Mutating a nanobody against ribosomal subunit interface protein

The target was ribosomal subunit interface protein: MEIKTTGFDVLNEQDRKDFEKLSNEYSEKLLRKLKNISSLAIHLKDYSKEGKRSKYSIHARVLAPTKRDFKAEAFDWDFKRTLHKVFKKLENEIEHEFHASDEHKR

The starting binder was this nanobody, numbered sequentially along its chain: QVQLVESGGGSVQAGGSLRLSCAASGSNVILAYMGWFRQAPGKEREGVAALSVFLGTTYYADSVKGRFTVSLDNAKNTVYLQMNSLKPEDTALYYCAAAGRYSGQPLDPSEYNYWGQGTQVTVSA

Here is the predicted structure of the unmutated complex.
């Protein structure tokens, strides 16, 4: 499995801890739905230039071995909330695909 | 399930260098840490160096800081350990390991789920 992350240098220590906790939770959920993942890419941008607040953009892409891909993006002023939104959107995209696949088999 | 395959072990004189490689393959897992551990005869397995796969943060045992460097080639799912200024005390069986969860203890062998079979490193005086 290939993993690629970009833009994570801007994270402070607390954001890195938050990433670790959320990654643990959502990695288990994603793997249960997909069985296997060919690649995972996460791209973070920090748009804040004023120094008081950061605005984060997170784009994520998961590619399954069947060449199905799932994408999500989210934007927020809080890193942890942005990351949670992205993972939840990915999870929802994957669930939608499974429901469509079940209907096709019928 | 993850398969870890180490290579690059061998014998070298004190002051020499070796580069270990560990290729990871498998299914149904997302890796959080990858690391190197070692076990000398009569001793417990100890953490040497590790990294966060997603965050890129590296961790080193005090005994190897400044001499060893851990790195990851994400495209090949291969972790490397560059060992410089080797000492006889570095003689051990070196294991590649991977963890599927972030534990906050990247050098603790009990936090790792997947293990290679090990590669011998021997440093002569």
């Amino acid at each position: 499995m290939e993993i690629k992350t970009t833009g994570f240098d801007v994270l402070n220590e607390q954001d890195r801890k938050d990433f670790e906790k959320l990654s643990n939770e959502y990695s288990e959920k994603l793997l249960r739905k997909l069985k296997n993942i060919s690649s995972l890419a996460i791209h973070l941008k920090d748009y804040s230039k004023e120094g008081k607040r950061s605005k984060y953009s997170i784009h994520a892409r998961v590619l399954a071995p069947t060449k199905r891909d799932f994408k999500a993006e989210a934007f927020d002023w809080d890193f942890k909330r942005t990351l949670h939104k992205v993972f939840k959107k990915l999870e929802n995209e994957i669930e939608h695909e499974f429901h469509a696949s079940d209907e096709h088999k019928r | 399930q993850v398969q870890l395959v180490e290579s690059g072990g061998g014998s070298v004189q004190a002051g020499g260098s070796l580069r270990l490689s560990c290729a990871a393959s498998g299914s149904n897992v997302i890796l959080a840490y990858m690391g190197w551990f070692r076990q000398a005869p009569g001793k417990e397995r100890e953490g040497v160096a590790a990294l966060s796969v997603f965050l890129g943060t590296t961790y080193y045992a005090d005994s190897v800081k400044g001499r060893f460097t851990v790195s990851l080639d994400n495209a090949k799912n291969t972790v490397y350990l560059q060992m410089n200024s080797l000492k006889p005390e570095d003689t051990a069986l070196y294991y590649c390991a991977a963890a599927g969860r972030y534990s906050g203890q990247p050098l603790d062998p009990s936090e790792y789920n997947y293990w290679g079979q090990g590669t011998q490193v021997t440093v002569s005086a």

Nothing was measured in the laboratory, and all structures and binding outcomes here are computational predictions.

1. Asn28→Gln + Leu55→Ile made a far poorer predicted binder than the starting design. In the binder's CDR1, Asn28 had rested against target Lys35, with a hydrogen bond between their backbones. Leu55, in CDR2, had nestled among target Phe8, Arg16, Phe19 and Glu20. Isoleucine is just as hydrophobic but branches closer to the backbone, which may have spoiled that fit. The mutant could not be placed reliably on the target, however, so its contacts were unknown. The starting sequence remained the working design.

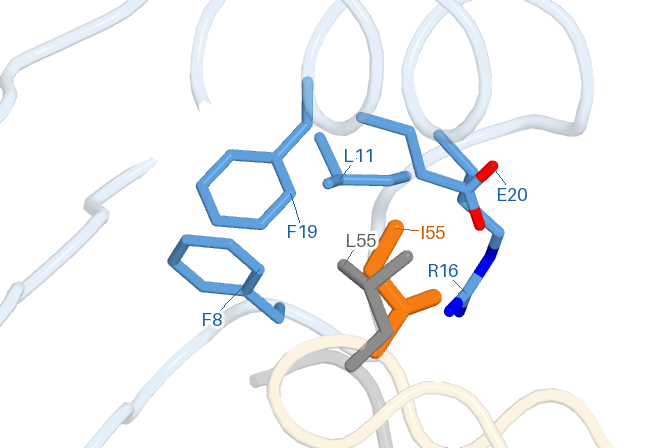
Leu55→Ile is shown beside target Phe8, Arg16, Phe19 and Glu20, with the old side chain gray, the new one orange and target residues blue. Throughout, dashed lines are the polar contacts of just the one model drawn; only those that persist from model to model count as bonds in the text.

2. Phe54→Leu + Leu55→Val ranked far worse than the working design. The binder's Phe54, also in CDR2, had lain against a hydrophobic group of target residues, Ile3, Phe19, Leu40 and Ile42, while its backbone hydrogen-bonded to target Thr5. No dependable complex emerged for the mutant. Both replacements were nonpolar but smaller, suggesting that this surface needed filling by the right shapes as well as the right chemistry.

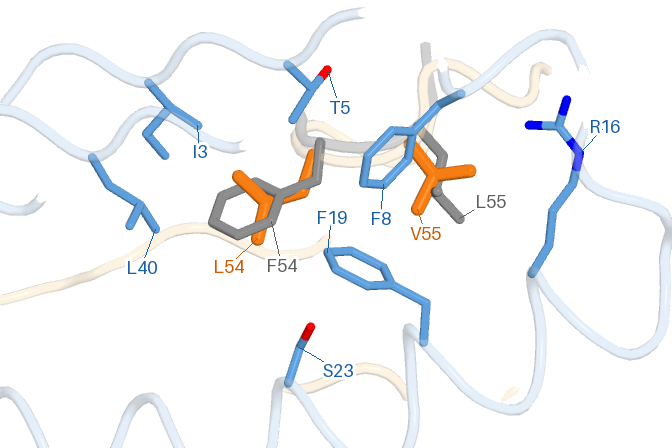
Phe54→Leu + Leu55→Val is shown with target residues including Ile3, Phe8, Phe19 and Leu40.

3. Val29→Ile + Phe54→Asn was predicted to weaken binding greatly. Val29 in CDR1 had only grazed target Met1 and Leu31, whereas Phe54 had been well engaged. A small polar amide is a poor substitute for an aromatic ring among hydrophobic neighbours, making Asn54 the likelier cause, although the mutant's binding geometry was unresolved.

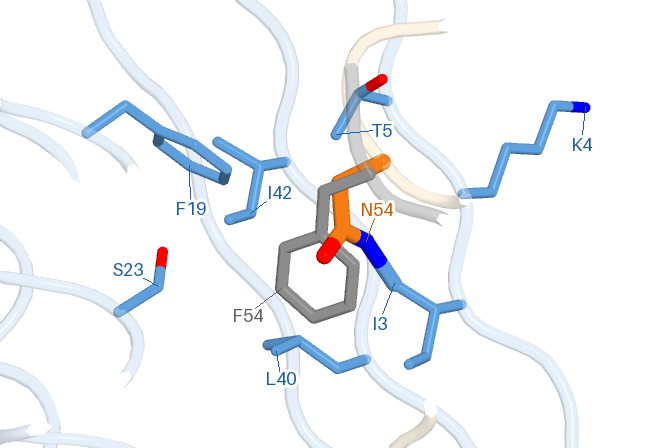
Phe54→Asn is shown among target Ile3, Thr5, Phe19, Leu40 and Ile42.

4. Leu31→Phe + Gly100→Leu ranked better, and both mutations entered the working design. Neither new side chain did much directly. The binder's Leu31, in CDR1, had brushed target Met1 and Ile3, and Phe31 made no lasting contact. In CDR3, Gly100 had lacked a consistent partner, and Leu100 only just reached target Asn24. Elsewhere, binder Ser52 gained a hydrogen bond to target Glu20 and Phe54 gained packing against target Ser23, while binder Ser27 and Asn28 lost their firm contacts with target Asn36 and Lys35. The bulkier residues may have adjusted the loops in favour of CDR2, but neither could be credited alone.

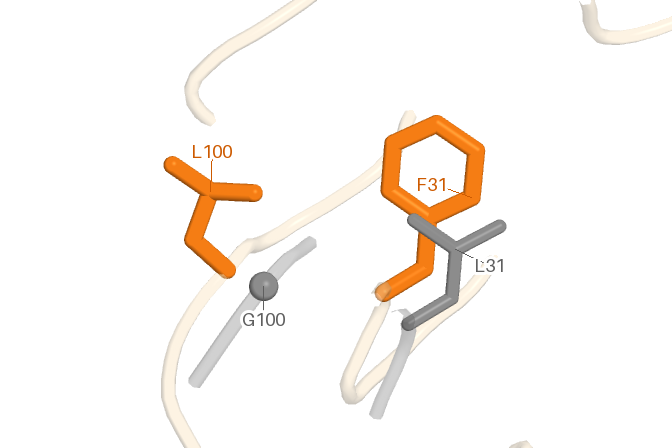
Leu31→Phe + Gly100→Leu is shown with no target residue near enough to be drawn.

5. Leu55→Gln + Arg101→Asn underperformed the new working design by a wide margin in silico, and no credible docking was found. Glutamine put a polar group where leucine had met target Phe8 and Phe19, plausibly costing hydrophobic packing. Arg101 in CDR3 had formed a salt bridge with target Glu28 in the starting design, but by now it merely skimmed target Asn24 and seemed to have less to lose.

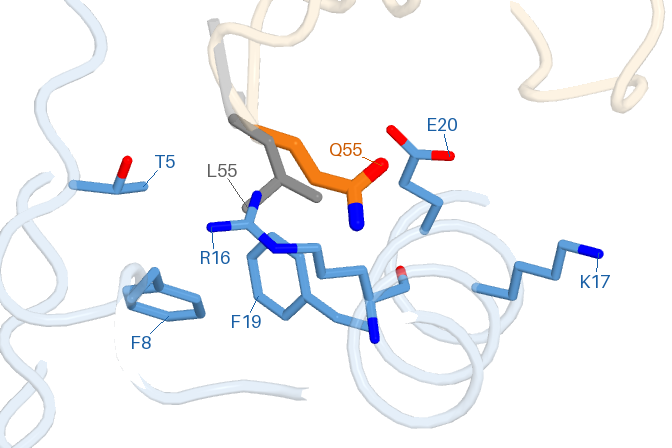
Leu55→Gln is overlaid on the earlier design's pose, near target Phe8, Arg16, Phe19 and Glu20.

6. Ser27→Thr + Ser52→Leu was predicted to be severely damaging. The binder's Ser27, in CDR1, had been only marginally in touch with target Asn36, but Ser52 in CDR2 had hydrogen-bonded to target Glu20. Leucine's side chain cannot donate that bond and would bring nonpolar bulk up to a carboxylate. This explanation was an inference, since the mutant's position on the target was uncertain.

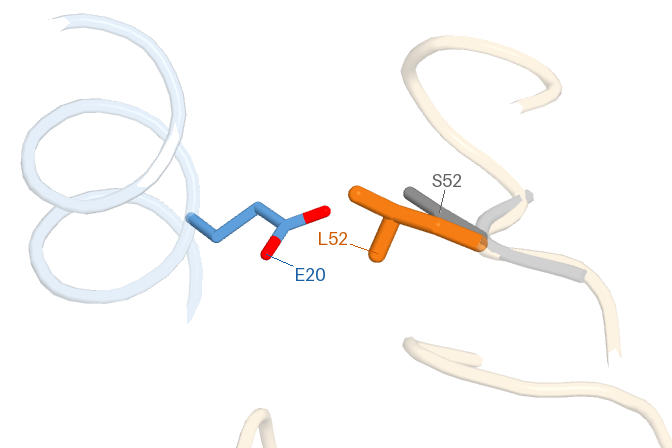
Ser52→Leu is superimposed on the earlier design's pose, beside target Glu20.

7. Ile30→Val + Leu100→Phe gave a much poorer predicted binder. Ile30 in CDR1 had sat against target Met1, Ser27 and Leu31, and valine offered one carbon fewer to cover that largely nonpolar patch. Phenylalanine added a rigid ring where Leu100 had lightly met target Asn24. Lost packing or a disturbed CDR3 could have been responsible, and there was no trustworthy complex to distinguish them.

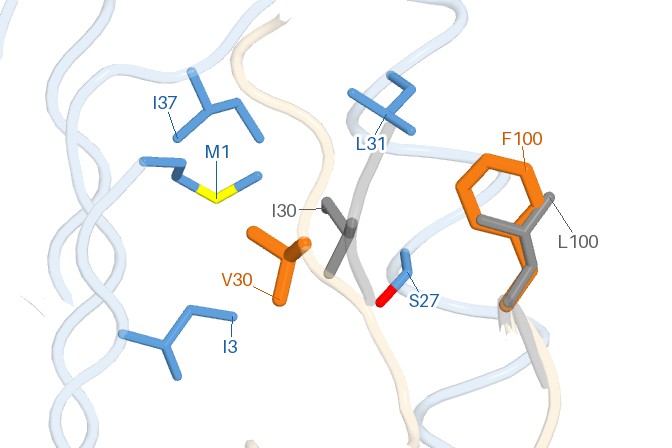
Ile30→Val + Leu100→Phe is laid onto the earlier design's pose, with target Met1, Ser27, Leu31 and Ile37.

8. Ile30→Met + Phe54→Ile ranked far below the working design. Here the new contacts could be read. Met30 kept target Met1 but let go of target Ser27 and Leu31. Ile54 retained target Phe19 and the backbone hydrogen bond to Thr5, but lost Ile3, Ser23 and Leu40. The bond from binder Ser52 to target Glu20 also disappeared. A backbone bond can survive a change of side chain, but it apparently could not compensate for the thinner packing around it.

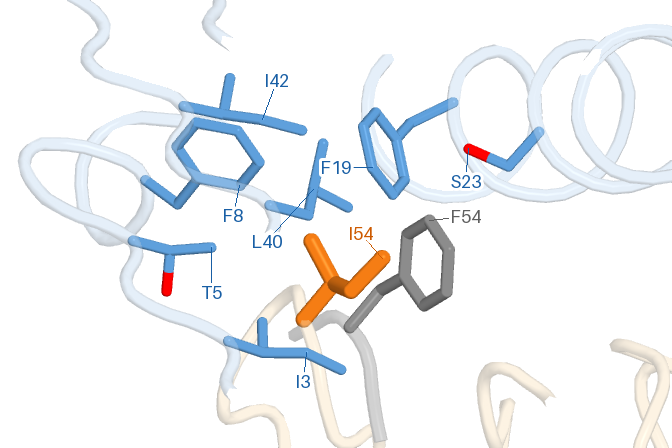
Phe54→Ile is shown with target Ile3, Thr5, Phe19, Ser23 and Leu40.

9. Arg101→Ile + Tyr102→Phe was predicted to weaken binding sharply. In CDR3, Tyr102 had leaned on target Glu20, while Arg101 had made just a glancing contact with target Asn24. The mutant kept the ring but gave up a hydroxyl and a positive charge, perhaps leaving the loop too hydrophobic for this polar helical surface. It had no well-defined placement, and the modest old contacts did not explain so large a drop.

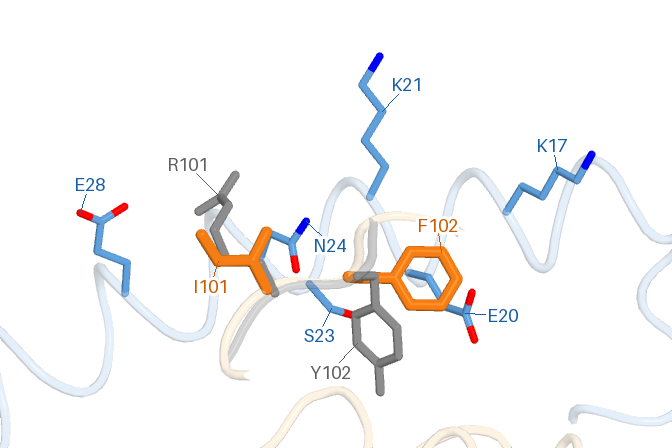
Arg101→Ile + Tyr102→Phe is overlaid on the earlier design's pose, near target Glu20, Lys21, Asn24 and Glu28.

10. Asn28→Leu + Ser52→Asn greatly underperformed in silico. Binder residue 28 stayed peripheral, trading faint contacts with target Leu31, Lys35 and Asn36 for faint ones with Asn36 and Ile37. Asn52 still hydrogen-bonded to target Glu20. Other contacts shifted: Ile30 left target Ser27 and Leu31 for Leu40, Phe54 exchanged packing on target Ser23 for Thr5, and Arg101 regained its salt bridge to target Glu28. The loss of packing along the helix may have outweighed these gains.

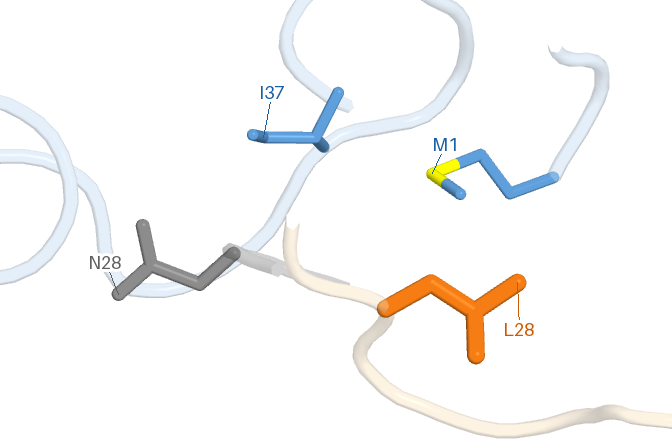
Asn28→Leu is shown near target Met1 and Ile37, with the old binder laid onto the new pose.

11. With Phe54→Leu + Leu55→Lys, the nanobody was a far poorer predicted binder. The pair removed the ring that had met target Ile3, Phe19, Ser23 and Leu40, and introduced a charge where Leu55 had touched target Phe8 and Phe19. Lysine might in principle have paired with target Glu20, but the aromatic neighbours and the positive Arg16 probably made this an unwelcoming site. No convincing bound arrangement was obtained.

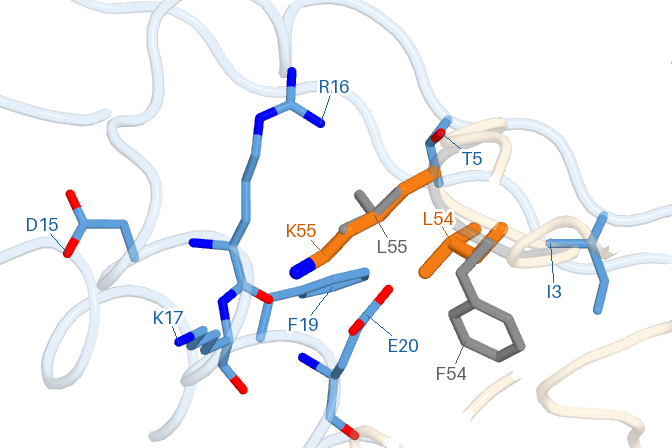
Phe54→Leu + Leu55→Lys is superimposed on the earlier design's pose, with target Ile3, Arg16, Phe19 and Glu20.

12. Arg101→Asp + Tyr102→Arg ranked much worse. Arginine might seem a natural partner for target Glu20, on which Tyr102 had rested, but the modelling produced no reliable complex to support such a salt bridge. Aspartate also reversed the charge of a binder position that had skimmed target Asn24 and lay near the acidic Glu28. Repulsion there and loss of the aromatic ring were both plausible costs.

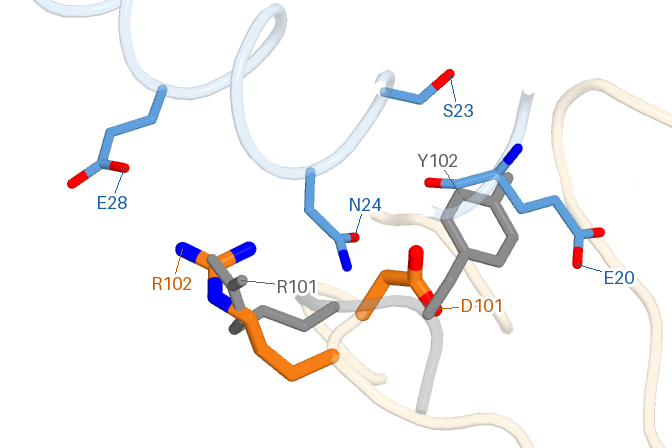
Arg101→Asp + Tyr102→Arg is laid onto the earlier design's pose, beside target Glu20, Ser23, Asn24 and Glu28.

13. Tyr33→His + Tyr102→Arg was predicted to be highly damaging. Tyr33 in CDR1 had made no persistent contact with the target, so the only direct contact at stake was that of Tyr102 with target Glu20. The mutant's interface could not be established. A second poor result with Arg102 pointed towards that substitution, although His33 might have altered the binder's own loops.

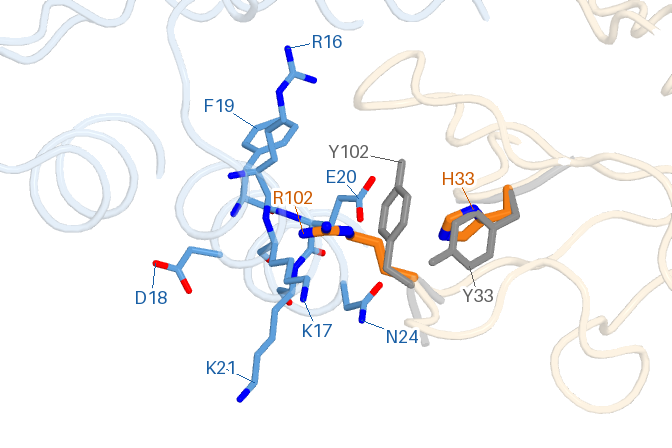
Tyr33→His + Tyr102→Arg is overlaid on the earlier design's pose, with target Lys17, Glu20, Lys21 and Asn24.

14. Leu100→Met + Tyr102→Asp fell far short of the working design in silico. Methionine replaced a residue with only a light touch on target Asn24. Aspartate was the more drastic change, putting a short acidic side chain where a broad ring had lain against target Glu20. Like charges may have repelled, though the modelled complex was too uncertain to show it.

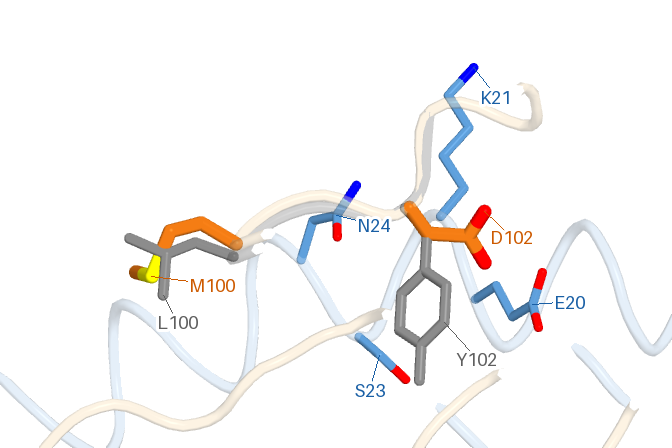
Leu100→Met + Tyr102→Asp is superimposed on the earlier design's pose, near target Glu20, Lys21, Ser23 and Asn24.

15. Ser52→Gln + Tyr102→Lys was predicted to weaken binding substantially. Both original binder residues had engaged target Glu20, one by a hydrogen bond and the other by packing. Glutamine and lysine can each interact with a carboxylate, yet the mutant found no clear seat on the target. Long, flexible side chains were probably poor stand-ins for a compact hydroxyl and a flat ring.

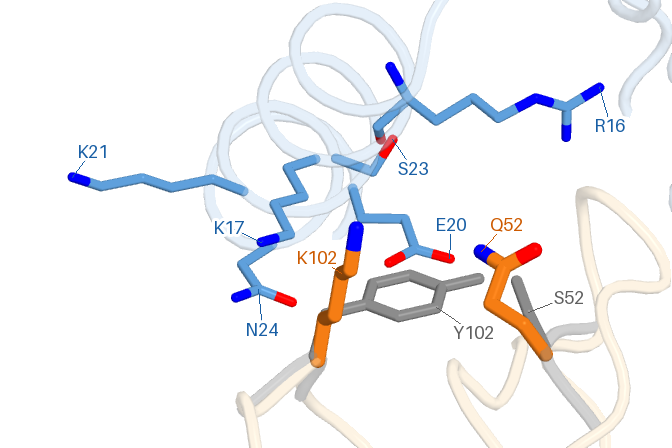
Ser52→Gln + Tyr102→Lys is laid onto the earlier design's pose, among target Arg16, Lys17, Glu20 and Asn24.

16. Ile30→Phe + Ser52→Asp produced a much poorer predicted binder. Phenylalanine may have been too bulky for the spot Ile30 had occupied against target Met1, Ser27 and Leu31. Aspartate, meanwhile, replaced the hydrogen-bond donor facing target Glu20 with another negative charge. Without a dependable structure for the mutant, both explanations remained tentative.

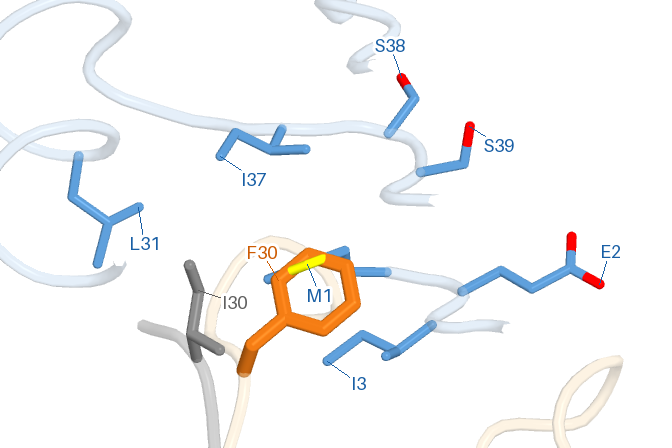
Ile30→Phe is overlaid on the earlier design's pose, beside target Met1, Ile3, Leu31 and Ile37.

17. Tyr33→Ser + Ser52→Thr outperformed the working design in silico, and both mutations were carried forward. Thr52 kept the hydrogen bond to target Glu20 and also packed against that residue, consistent with threonine retaining serine's hydroxyl while adding a methyl group. Binder Ala32 gained contact with target Asn24. Ser33, like Tyr33, had no stable target partner, but its smaller size may have let the loops settle differently, so the gain could not be assigned to Thr52 alone.

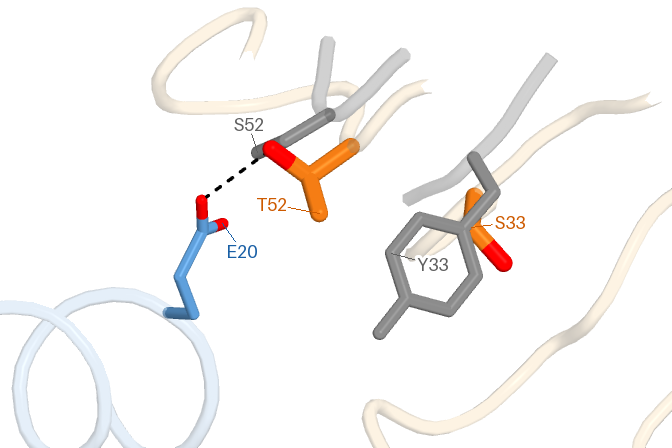
Tyr33→Ser + Ser52→Thr is shown with target Glu20.

18. Thr52→Asn + Tyr102→Asn ranked far worse than the updated working design. Tyr102 had by now been lying across target Lys17, Glu20 and Lys21, whose side chains offer carbon stretches for a ring to rest on. Asparagine was probably too small to cover them, and at binder position 52 it lacked the hydroxyl and methyl that threonine could present to Glu20. The mutant's own contacts could not be determined.

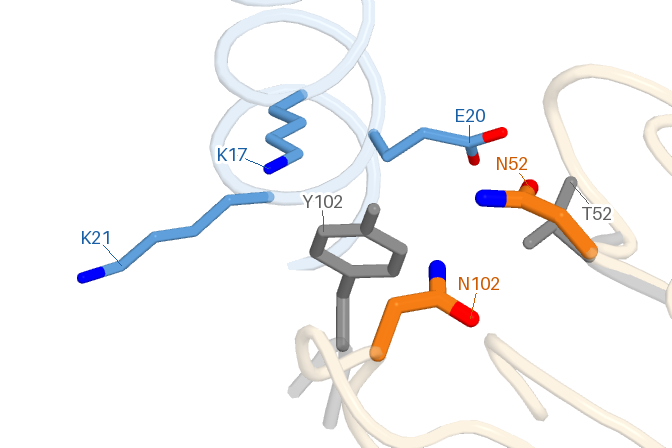
Thr52→Asn + Tyr102→Asn is superimposed on the earlier design's pose, with target Lys17, Glu20 and Lys21.

The best design overall was mutant 17, which carried Leu31→Phe + Tyr33→Ser + Ser52→Thr + Gly100→Leu. It ranked far better than the starting nanobody, and its interface was predicted with confidence.

Its sequence was: QVQLVESGGGSVQAGGSLRLSCAASGSNVIFASMGWFRQAPGKEREGVAALTVFLGTTYYADSVKGRFTVSLDNAKNTVYLQMNSLKPEDTALYYCAAALRYSGQPLDPSEYNYWGQGTQVTVSA

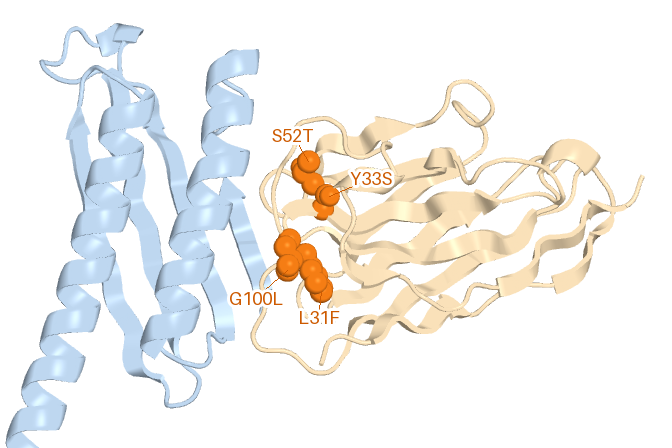
The whole final complex is shown with the target pale blue, the binder pale orange and the side chains that differ from the start as orange spheres.

Against this target, the predictions favoured a closely fitted hydrophobic centre. In the final model, binder Phe54 spanned the target's strand residues Ile3 and Leu40 and its helical Ser23, Asn24 and Ser27, with a backbone hydrogen bond to Thr5. Binder Leu55 lay among target Phe8, Arg16, Phe19 and Glu20, and Ile30 covered target Met1, Ser27 and Leu31. The preferred pattern was an aromatic ring at 54, leucine at 55 and isoleucine at 30.

Around target Glu20, the predictions favoured a small hydroxyl-bearing residue at binder position 52, threonine in the best design, and tyrosine at 102. Supporting hydrogen bonds ran from binder Thr57 to target Arg16, from framework Asn74 to the backbone of target Ile3, and from the backbone of Leu100 to target Asn24, against which Ala32 also rested. Both improvements included changes at positions with little direct contact, suggesting that residues shaping the loops mattered too.

The changes to avoid, by these predictions, were shrinking or reshaping the hydrophobic anchors, making them polar or charged, putting a longer or acidic side chain at 52, and replacing Tyr102. Because every mutant carried two mutations, these preferences were inferred from pairs, and none was established for a single position in isolation.